# Shaping an antibody against a HicB family antitoxin

A phenylalanine on one of the target's strands offers its ring to the antibody, with a stretch of helix bearing acidic and hydrophobic side chains nearby. The target is a type II toxin-antitoxin system HicB family antitoxin from Chloroflexota, possibly a single domain of it, and the binder is an antibody Fv. Every structure and binding effect here is computed, and none is measured.

Target sequence: MDRIIYSIEESILDGTYQAYCPELIITSFGDTSDEAKESLRREIGSYLEDCEELGVLDDVLIEAGFYDNDEVWMSSLVTPPKEPKITII

Starting antibody: VH: EVQLVQSGAEVKKPGSSVKVSCKASGYSFRRSRISWVRQAPGQGLEWMGEIYIKYDFTYYAQKFQGRVTITADESTSTAYMELSSLRSEDTAVYYCARPGPYQRGALAYWGQGTLVTVSS VL: NFMLTQPHSVSESPGKTVTISCTRSSGDILRNGVQWYQQRPGSAPTTVIYRGIFRPSGVPDRFSGSIDSSSNSASLTISGLKTEDEADYYCQSNDLGGLIRVFGGGTKLTVL

Predicted structure:
Amino acid sequence: MDRIIYSIEESILDGTYQAYCPELIITSFGDTSDEAKESLRREIGSYLEDCEELGVLDDVLIEAGFYDNDEVWMSSLVTPPKEPKITII
Amino acid sequence: EVQLVQSGAEVKKPGSSVKVSCKASGYSFRRSRISWVRQAPGQGLEWMGEIYIKYDFTYYAQKFQGRVTITADESTSTAYMELSSLRSEDTAVYYCARPGPYQRGALAYWGQGTLVTVSS
Amino acid sequence: NFMLTQPHSVSESPGKTVTISCTRSSGDILRNGVQWYQQRPGSAPTTVIYRGIFRPSGVPDRFSGSIDSSSNSASLTISGLKTEDEADYYCQSNDLGGLIRVFGGGTKLTVL
């Protein structure tokens, strides 16, 4: 299963935390920042599993600006974090 | 087999309200999003707002803020769009639409449209 | 707030190739995504390109999409143009973490 390192944008909307992945255009929400980010991770995982089942996963990742560095799919929009965020497909 | 079936055409007077329904089938209603998009005669598509049903969270286009209400009823798998204080320029076809599972940015499924005519 | 600018109309002969542009006024079009819809008279729109380059099942491969990050624009290209391609075409992009959708003004394609 491939690993993916993606960016997260956060905001607060009327007391609800939003976590957003701009590469994949996926948004999720939670009562705390951590809950919103974990909900986003689950949404991304489910989406990528659907893409794999449809045989379009690599195409989706390449178009979204990810590149394969032989270990993980890296977003071209992200400076590598000290502690990478990994989604298992 | 995903289907969005909208309520029938309506004729309304200025100042009144209209509520258009959108009954969904063939997918998990709770885990989906429903957008409302309108199109005045001879004009382009105009996004009005979207509801994230799982989160009971709705976001509206600024132009319609204060006049539009988008809701969902999970027991009937039906979304609603209500537009108040109608004017003649609100005459349009109103569509509900939703994303597909692998078309996250796109509105992959569209209802048939509901014509709302506002005239005296 | 941002705008998506499309030409008002384009025309071309059957068998030829047409390209419809969509320029986003602010915010990165690649990062926020772009979709293309076809609308034939009297019908609801249908998706012909999503996420910049992908075709939904059933869309012919003569439809293709591209993104030019340097001009913050997307293009829809239709090759081998057929008379049934005569329709209105809309681009659409997102903002505010995917909460907002904005459509371009639409392009009327005439096949002469």
């Amino acid at each position: 299963m491939d690993r993916i390192i993606y960016s997260i944008e956060e905001s607060i909307l009327d007391g609800t935390y939003q976590a957003y992945c701009p590469e994949l255009i996926i948004t999720s929400f939670g009562d705390t920042s951590d809950e919103a980010k974990e909900s986003l991770r689950r949404e991304i995982g489910s989406y990528l599993e659907d893409c794999e089942e449809l045989g379009v996963l690599d195409d989706v990742l390449i178009e979204a600006g990810f590149y394969d560095n032989d270990e993980v799919w890296m977003s071209s929009l992200v400076t590598p974090p000290k502690e990478p965020k990994i989604t298992i497909i | 087999e995903v289907q969005l079936v909208q309520s029938g055409a309506e004729v309304k007077k200025p100042g009144s309200s209209v509520k258009v329904s959108c009954k969904a089938s063939g997918y998990s209603f709770r885990r989906s999003r429903i957008s409302w998009v309108r199109q005045a005669p001879g004009q382009g598509l105009e996004w009005m707002g979207e509801i994230y049903i799982k989160y009971d969270f709705t976001y509206y286009a600024q132009k319609f803020q204060g006049r539009v209400t988008i809701t969902a009823d999970e027991s009937t798998s039906t979304a609603y769009m209500e537009l108040s204080s109608l004017r003649s320029e609100d005459t349009a076809v109103y569509y509900c639409a939703r994303p597909g599972p692998y078309q996250r940015g796109a509105l992959a499924y569209w209802g048939q449209g509901t014509l709302v005519t506002v005239s005296s | 707030n941002f705008m998506l600018t499309q030409p008002h109309s384009v025309s071309e002969s059957p068998g030829k190739t047409v390209t419809i542009s969509c320029t986003r006024s602010s915010g990165d079009i690649l990062r926020n995504g772009v979709q293309w819809y076809q609308q034939r008279p009297g019908s609801a729109p249908t998706t012909v390109i999503y996420r910049g380059i992908f075709r939904p099942s059933g869309v012919p491969d003569r439809f293709s999409g591209s993104i030019d990050s340097s001009s913050n624009s997307a293009s829809l290209t239709i090759s081998g143009l057929k008379t049934e391609d005569e329709a209105d075409y809309y681009c659409q992009s997102n903002d505010l973490g995917g909460l907002i959708r904005v459509f371009g003004g639409g392009t009327k394609l005439t096949v002469l």

The prefixes H: and L: mark the antibody's heavy and light chains, while target residues, such as that phenylalanine, F29, have no prefix. Numbering runs sequentially along each chain and follows no antibody scheme.

## The third loops and their surroundings

What happens when a leucine in CDR-L3 becomes aromatic, in L:L99Y?

Result: The mutant is disfavored by the calculation. The leucine rests against F29, whereas the tyrosine cannot be placed reliably. A larger ring may fit poorly here, though there are no dependable new contacts to confirm it. Leucine stays.

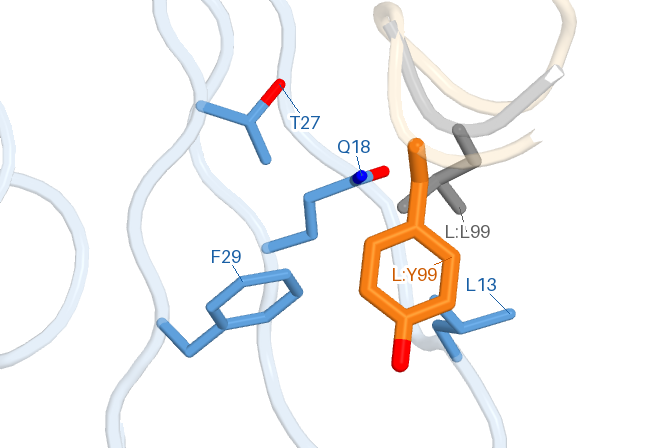
L:L99Y with target residues L13, Q18, T27 and F29 in blue, the old side chain in gray and the new one in orange. The close-ups each come from a single predicted structure, whose polar contacts are dashed; the text follows the consensus of the predictions, so the two can differ.

What does exchanging a CDR-H3 proline for leucine, H:P101L, do?

Result: Predicted affinity rises, and this becomes the best design so far. The proline only grazes Y47 and D50, but the leucine lies against Y47 and L54 and forms a backbone hydrogen bond to Y47. Elsewhere, H:R31 gains a hydrogen bond to S46 and H:R104 another to the I25 backbone, while H:Y102 leaves L54. A longer hydrophobic side chain on a freer backbone plausibly suits this helical patch.

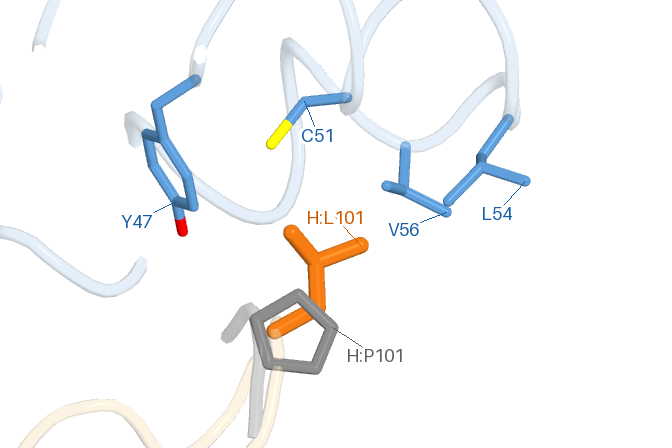
H:P101L with Y47, C51, L54 and V56, the old binder overlaid on the new pose.

How does a charge reversal in CDR-H1, H:R33E, fare?

Result: The modelled interface improves, and the change is carried forward. The arginine only brushes I25, and the glutamate has no lasting contact with the target, so the effect is probably indirect. H:R104 settles against I25, the backbone hydrogen bond to Y47 passes from H:L101 to H:Y102, and H:Y55 loses its hydrogen bonds to S28 and S39. These mixed shifts do not clearly explain the gain.

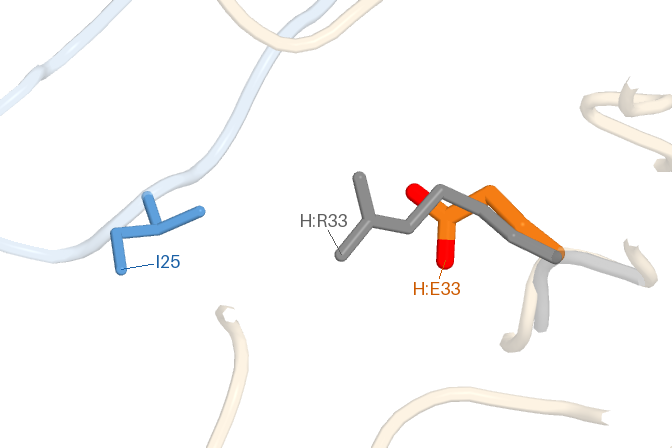
H:R33E with target residue I25.

Does another CDR-H3 proline matter when it becomes alanine, in H:P99A?

Result: The change is predicted to destabilize the complex and is dropped. Neither residue steadily touches the target, yet the backbone hydrogen bond from H:Y102 to Y47 disappears. This proline may hold the loop in a useful shape.

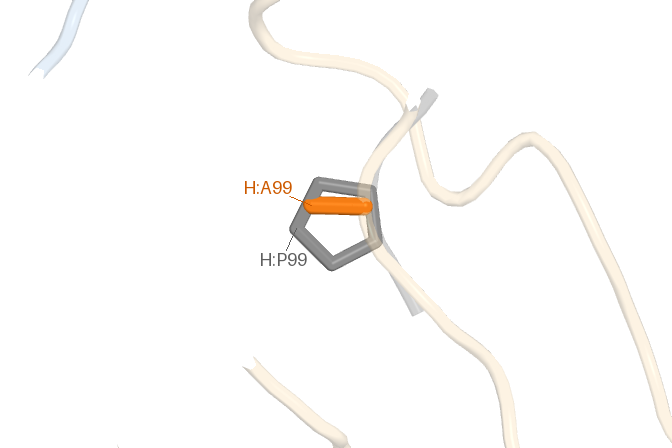
H:P99A, with no target residue near enough to draw.

## CDR-H2 and CDR-L1

What if a CDR-H2 tyrosine becomes isoleucine, in H:Y55I?

Result: Predicted affinity falls, so the tyrosine remains. It lies along S28, F29, S39 and E43 and hydrogen bonds to E43, while isoleucine reaches only F29. Other positions shift too: H:Y52 loses F29, H:R104 loses its packing against I25, and H:L101 takes over the Y47 backbone bond from H:Y102 while meeting Y47 and C51. The branched side chain may disturb how the surrounding loops sit.

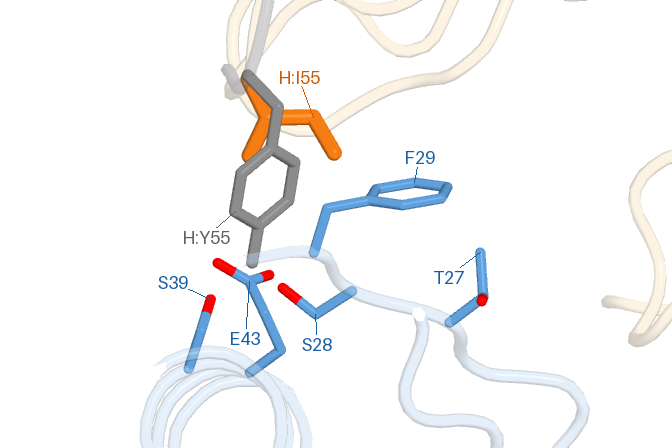
H:Y55I with T27, S28, F29, S39 and E43.

What comes of pairing H:K54R in CDR-H2 with L:R31I in CDR-L1?

Result: The calculation rates the pair about level with the best design so far, and neither change is kept. Arginine preserves the lysine's salt bridge to E43, while isoleucine gives up the bridge from L:R31 to E9 and finds no steady partner. That bridge may be worth little, although the two changes could offset each other.

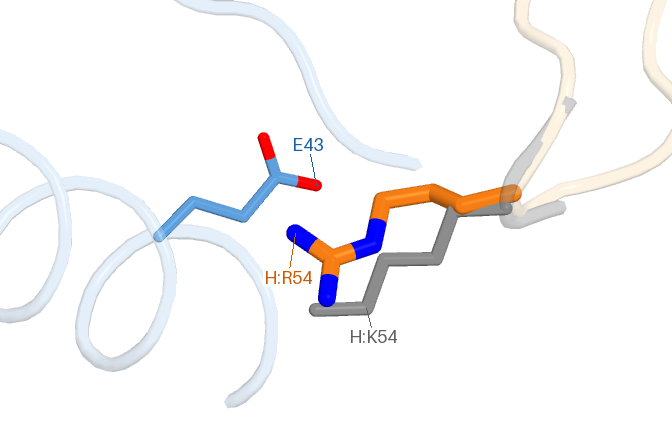
H:K54R with target residue E43.

How does a bulky tryptophan in CDR-L1, L:L30W, behave?

Result: Predicted affinity holds about steady, and leucine stays. Neither side chain engages the target consistently, so the added surface seems to go unused.

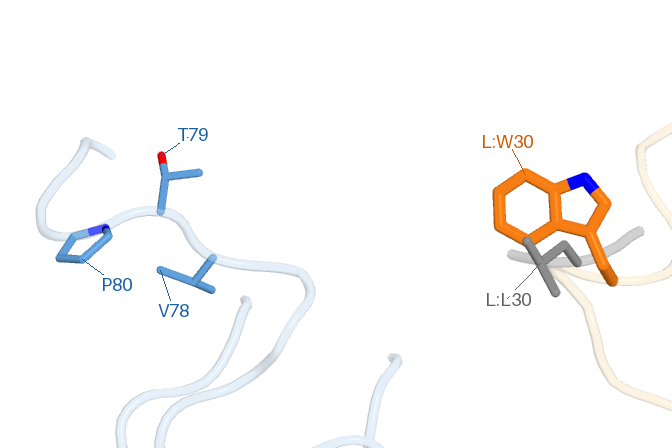
L:L30W with V78, T79 and P80.

And what about leucine's isomer at the same position, L:L30I?

Result: The mutant is neither favored nor disfavored by the calculation, and is not adopted. Isoleucine, like leucine, makes no persistent target contact, which suggests that branching matters little here.

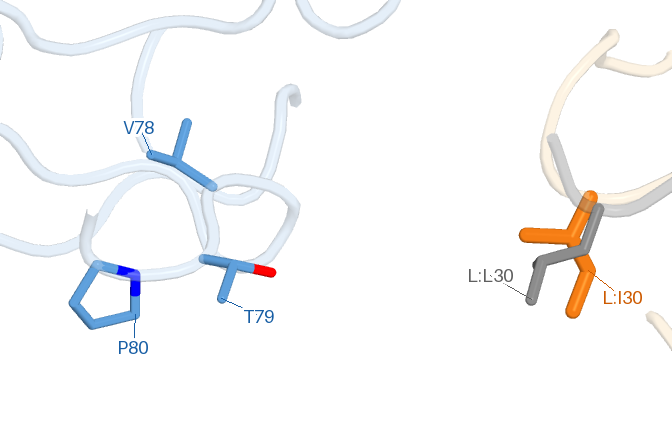
L:L30I with V78, T79 and P80.

Back in CDR-H2, what does a small polar residue do, in H:Y55S?

Result: The modelled interface is about as good as before, and tyrosine is retained. Serine keeps only F29, giving up S28, S39 and the hydrogen bond to E43. Since isoleucine loses those same contacts, their loss alone cannot explain its penalty. The likelier cause is the disturbance of other residues that accompanies isoleucine and is absent with serine.

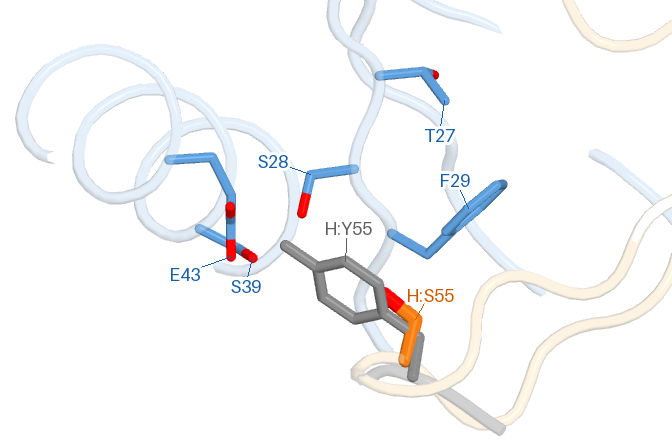
H:Y55S with T27, S28, F29, S39 and E43.

## Across the helices and strands

How do neighboring polar changes in CDR-H3, H:L101T and H:Y102E, turn out?

Result: The predicted stability of the complex hardly moves, and the pair is set aside. H:L101, which in the best design so far only skims Y47 and L54, becomes a threonine that meets L54 and makes a backbone hydrogen bond to Y47. H:Y102 has its own backbone bond to Y47 and covers Y47, V56 and V60, whereas glutamate merely grazes V56, V60 and E63. H:R31 also loses its bond to S46. Gains and losses may cancel.

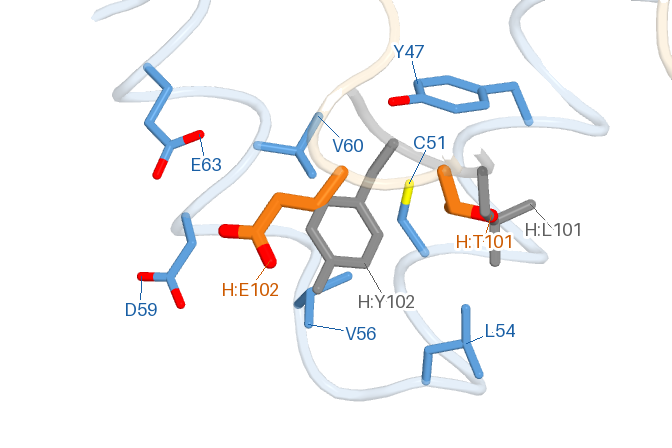
H:L101T and H:Y102E with Y47, L54, V56, V60 and E63 among the target residues shown.

What follows when arginine replaces another CDR-H2 tyrosine, in H:Y52R?

Result: The modelled interface deteriorates sharply, and the mutant is rejected. The tyrosine sits against T27 and F29, and arginine trades that packing for a hydrogen bond to the T27 backbone. H:Y55 also comes away from S28 and F29, and H:Y102 loses its backbone bond to Y47, although H:L101 gains contact there. A flexible, charged side chain apparently cannot replace the ring in seating this loop on the strand.

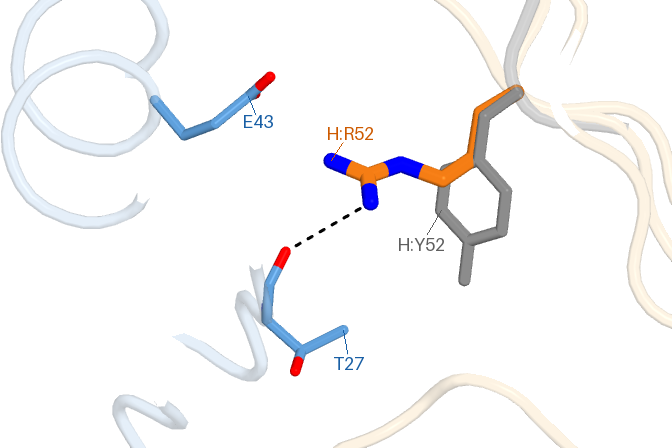
H:Y52R with T27 and E43, the old binder overlaid on the new pose.

What if H:Y55S in CDR-H2 is combined with a glycine in CDR-L1, L:L30G?

Result: The mutant comes out about even with the best design so far in the calculation, and neither change is adopted. Serine again touches only F29, without the tyrosine's contacts with S28, S39 and E43. Glycine, like the leucine it replaces, has no lasting contact with the target. This fits the earlier signs that serine is tolerated at H:55 and that the side chain at L:30 contributes little.

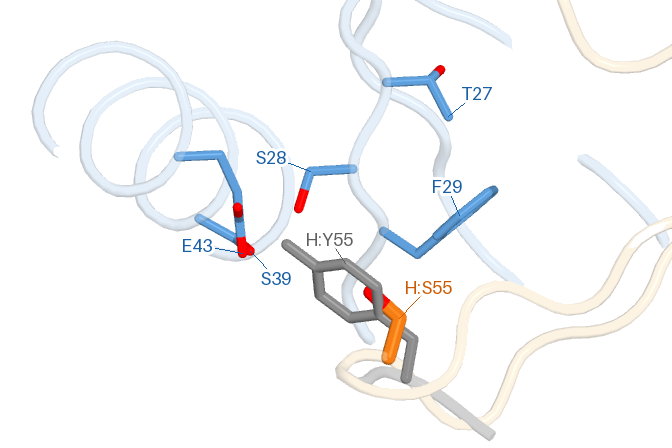
H:Y55S with target residues T27, S28, F29, S39 and E43.

Does a framework change just before CDR-L2, L:Y50N, make a difference?

Result: Predicted affinity is essentially unchanged, so tyrosine stays. It leans on E63 and hydrogen bonds to it, while the shorter asparagine scarcely reaches. H:Q103 picks up a hydrogen bond to E63 and H:Y55 regains those to S28 and S39, which may compensate, even as H:R31 lets go of S46.

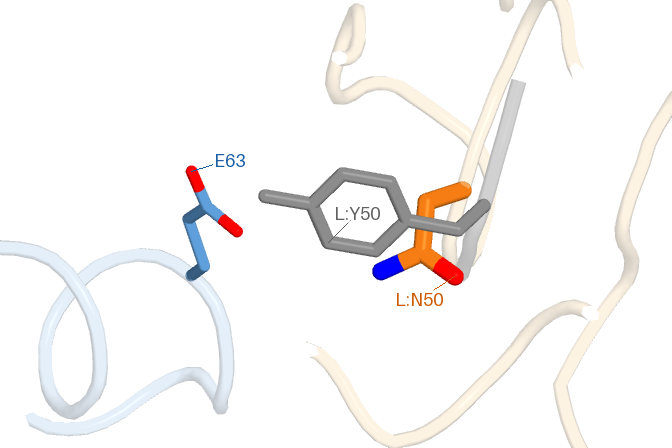
L:Y50N with target residue E63.

What happens when a CDR-H2 phenylalanine turns acidic, in H:F57E?

Result: The calculation shows no clear preference, and phenylalanine is kept. Its ring touches L13, T16 and F29. Glutamate loses L13 but still lies against T16 and F29, adding a hydrogen bond to T16. H:Y59 joins in at F29, while the bond from H:R31 to S46 is lost. The new contacts may make up for the missing ring.

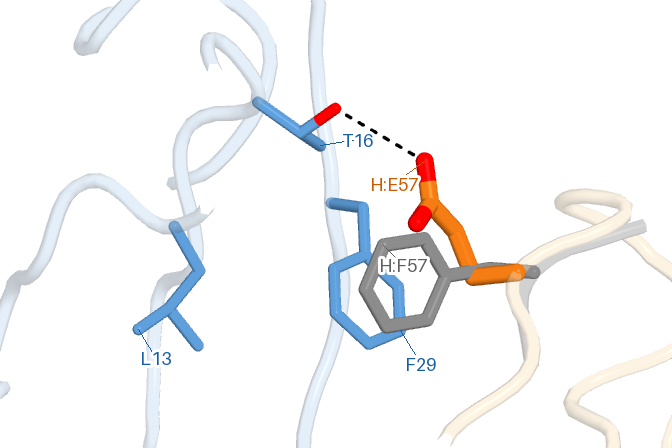
H:F57E with L13, T16 and F29.

What do H:Y102V in CDR-H3 and L:N94Q in CDR-L3 do together?

Result: The pair is predicted to stabilize the complex, and both changes enter the best design so far. Valine keeps V60 but gives up the tyrosine's contacts with Y47 and V56. H:L101 now makes the backbone hydrogen bond to Y47 and nestles against Y47 and D50, while H:R31 loses its bond to S46. The glutamine lightly touches I25, where asparagine has no steady contact. A smaller neighbor may let H:L101 sit closer, but neither change is tested alone, so the credit cannot be divided.

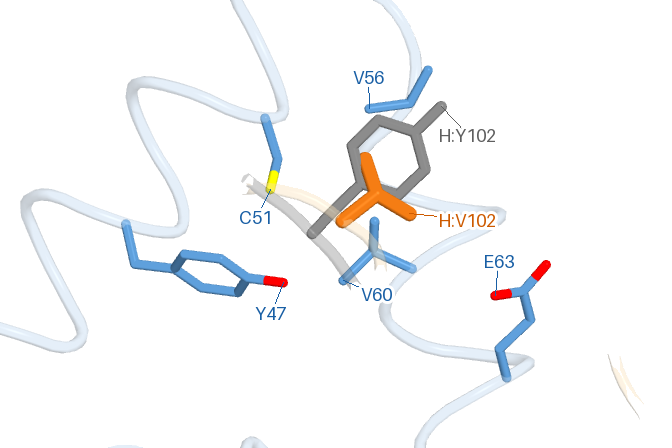
H:Y102V with Y47, C51, V56, V60 and E63.

How does H:R104P in CDR-H3 fare alongside L:G97T in CDR-L3?

Result: Predicted affinity stays roughly level, and neither change is carried forward. Proline still rests on I25 but lacks the arginine's hydrogen bond to the I25 backbone and its contact with Y47. Threonine keeps the glycine's hydrogen bond to Q18, which uses the antibody's backbone. H:V102 loses V60 and L:R51 loses I25. The contacts do not explain why these losses cost so little.

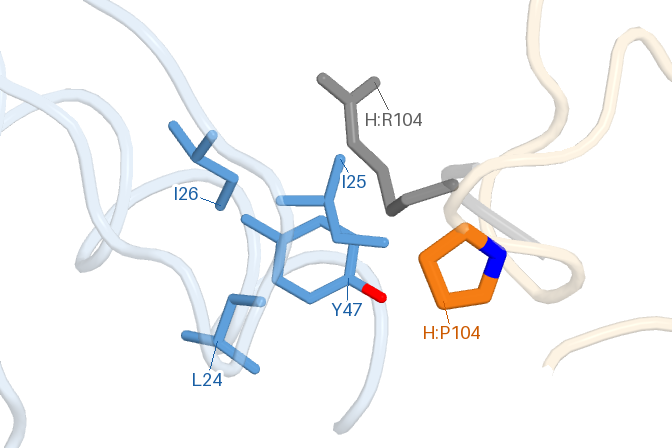
H:R104P with L24, I25, I26 and Y47.

## CDR-H2 beside F29 and E43

What does adding a hydroxyl to the ring, H:F57Y, do?

Result: The modelled interface neither improves nor deteriorates appreciably, and phenylalanine remains. Both rings cover L13, T16 and F29, and the hydroxyl finds no hydrogen bond with the target.

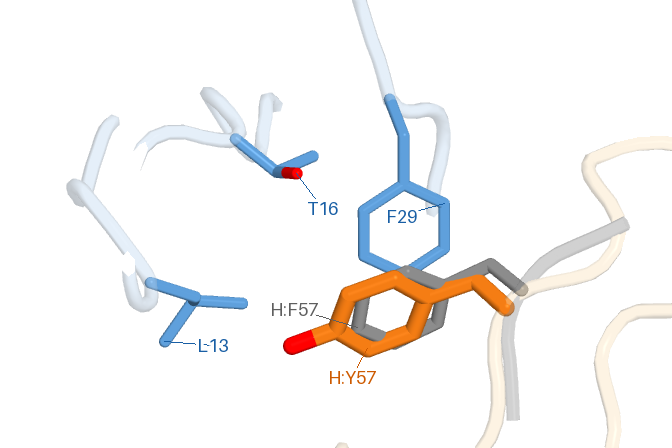
H:F57Y with L13, T16 and F29.

How does H:K54R behave on its own?

Result: The calculation treats the two residues about equally, so lysine stays. Either positive side chain forms the salt bridge to E43. This also suggests that L:R31I costs little in the earlier pairing.

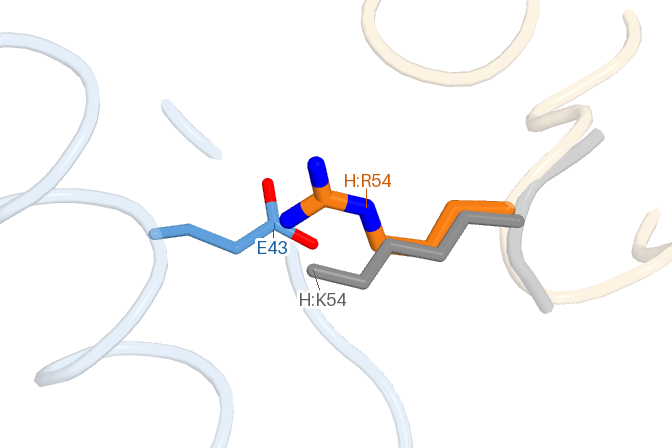
H:K54R with target residue E43.

## The whole interface

The best design overall carries H:P101L, H:R33E, H:Y102V and L:N94Q. It is strongly favored over the start by the calculation, and its interface is modelled with confidence.

Final antibody: VH: EVQLVQSGAEVKKPGSSVKVSCKASGYSFRRSEISWVRQAPGQGLEWMGEIYIKYDFTYYAQKFQGRVTITADESTSTAYMELSSLRSEDTAVYYCARPGLVQRGALAYWGQGTLVTVSS VL: NFMLTQPHSVSESPGKTVTISCTRSSGDILRNGVQWYQQRPGSAPTTVIYRGIFRPSGVPDRFSGSIDSSSNSASLTISGLKTEDEADYYCQSQDLGGLIRVFGGGTKLTVL

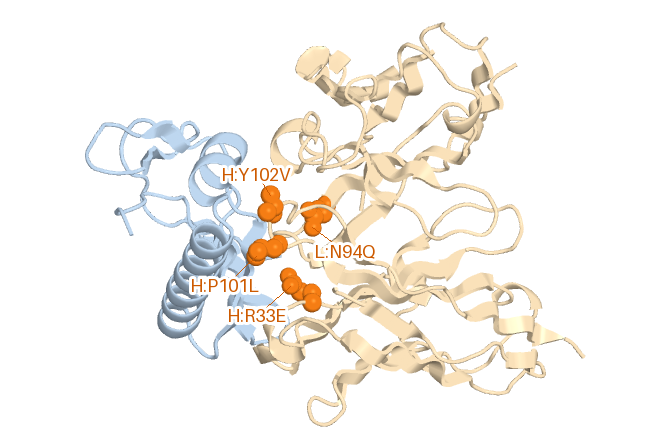
The final complex, with the target in pale blue, the antibody in pale orange and the side chains that differ from the start as orange spheres.

What, then, does this target want from a binder? On the strands around F29, the predictions favor tyrosine at H:52 and leucine at L:99, the latter lying against L13, Q18 and F29. Nearby positions are more forgiving: H:57 accepts phenylalanine, tyrosine or glutamate, and H:55 accepts tyrosine or serine. L:L96 and L:G97 hold Q18 through their backbones.

On the helical patch around Y47, L54 and V60, the predictions favor a hydrophobic leucine at H:101 over proline, with proline retained at H:99. They also favor the compact valine at H:102 together with glutamine at L:94, and glutamate over arginine at H:33, although it makes no steady target contact.

Basic residues meet the target's acids, H:R31 with D50, H:K54 with E43 and L:R31 with E9, though the E9 bridge appears dispensable and L:30 is indifferent to the replacements tried. The changes that the predictions advise against are tyrosine at L:99, alanine at H:99, isoleucine at H:55 and, above all, arginine at H:52.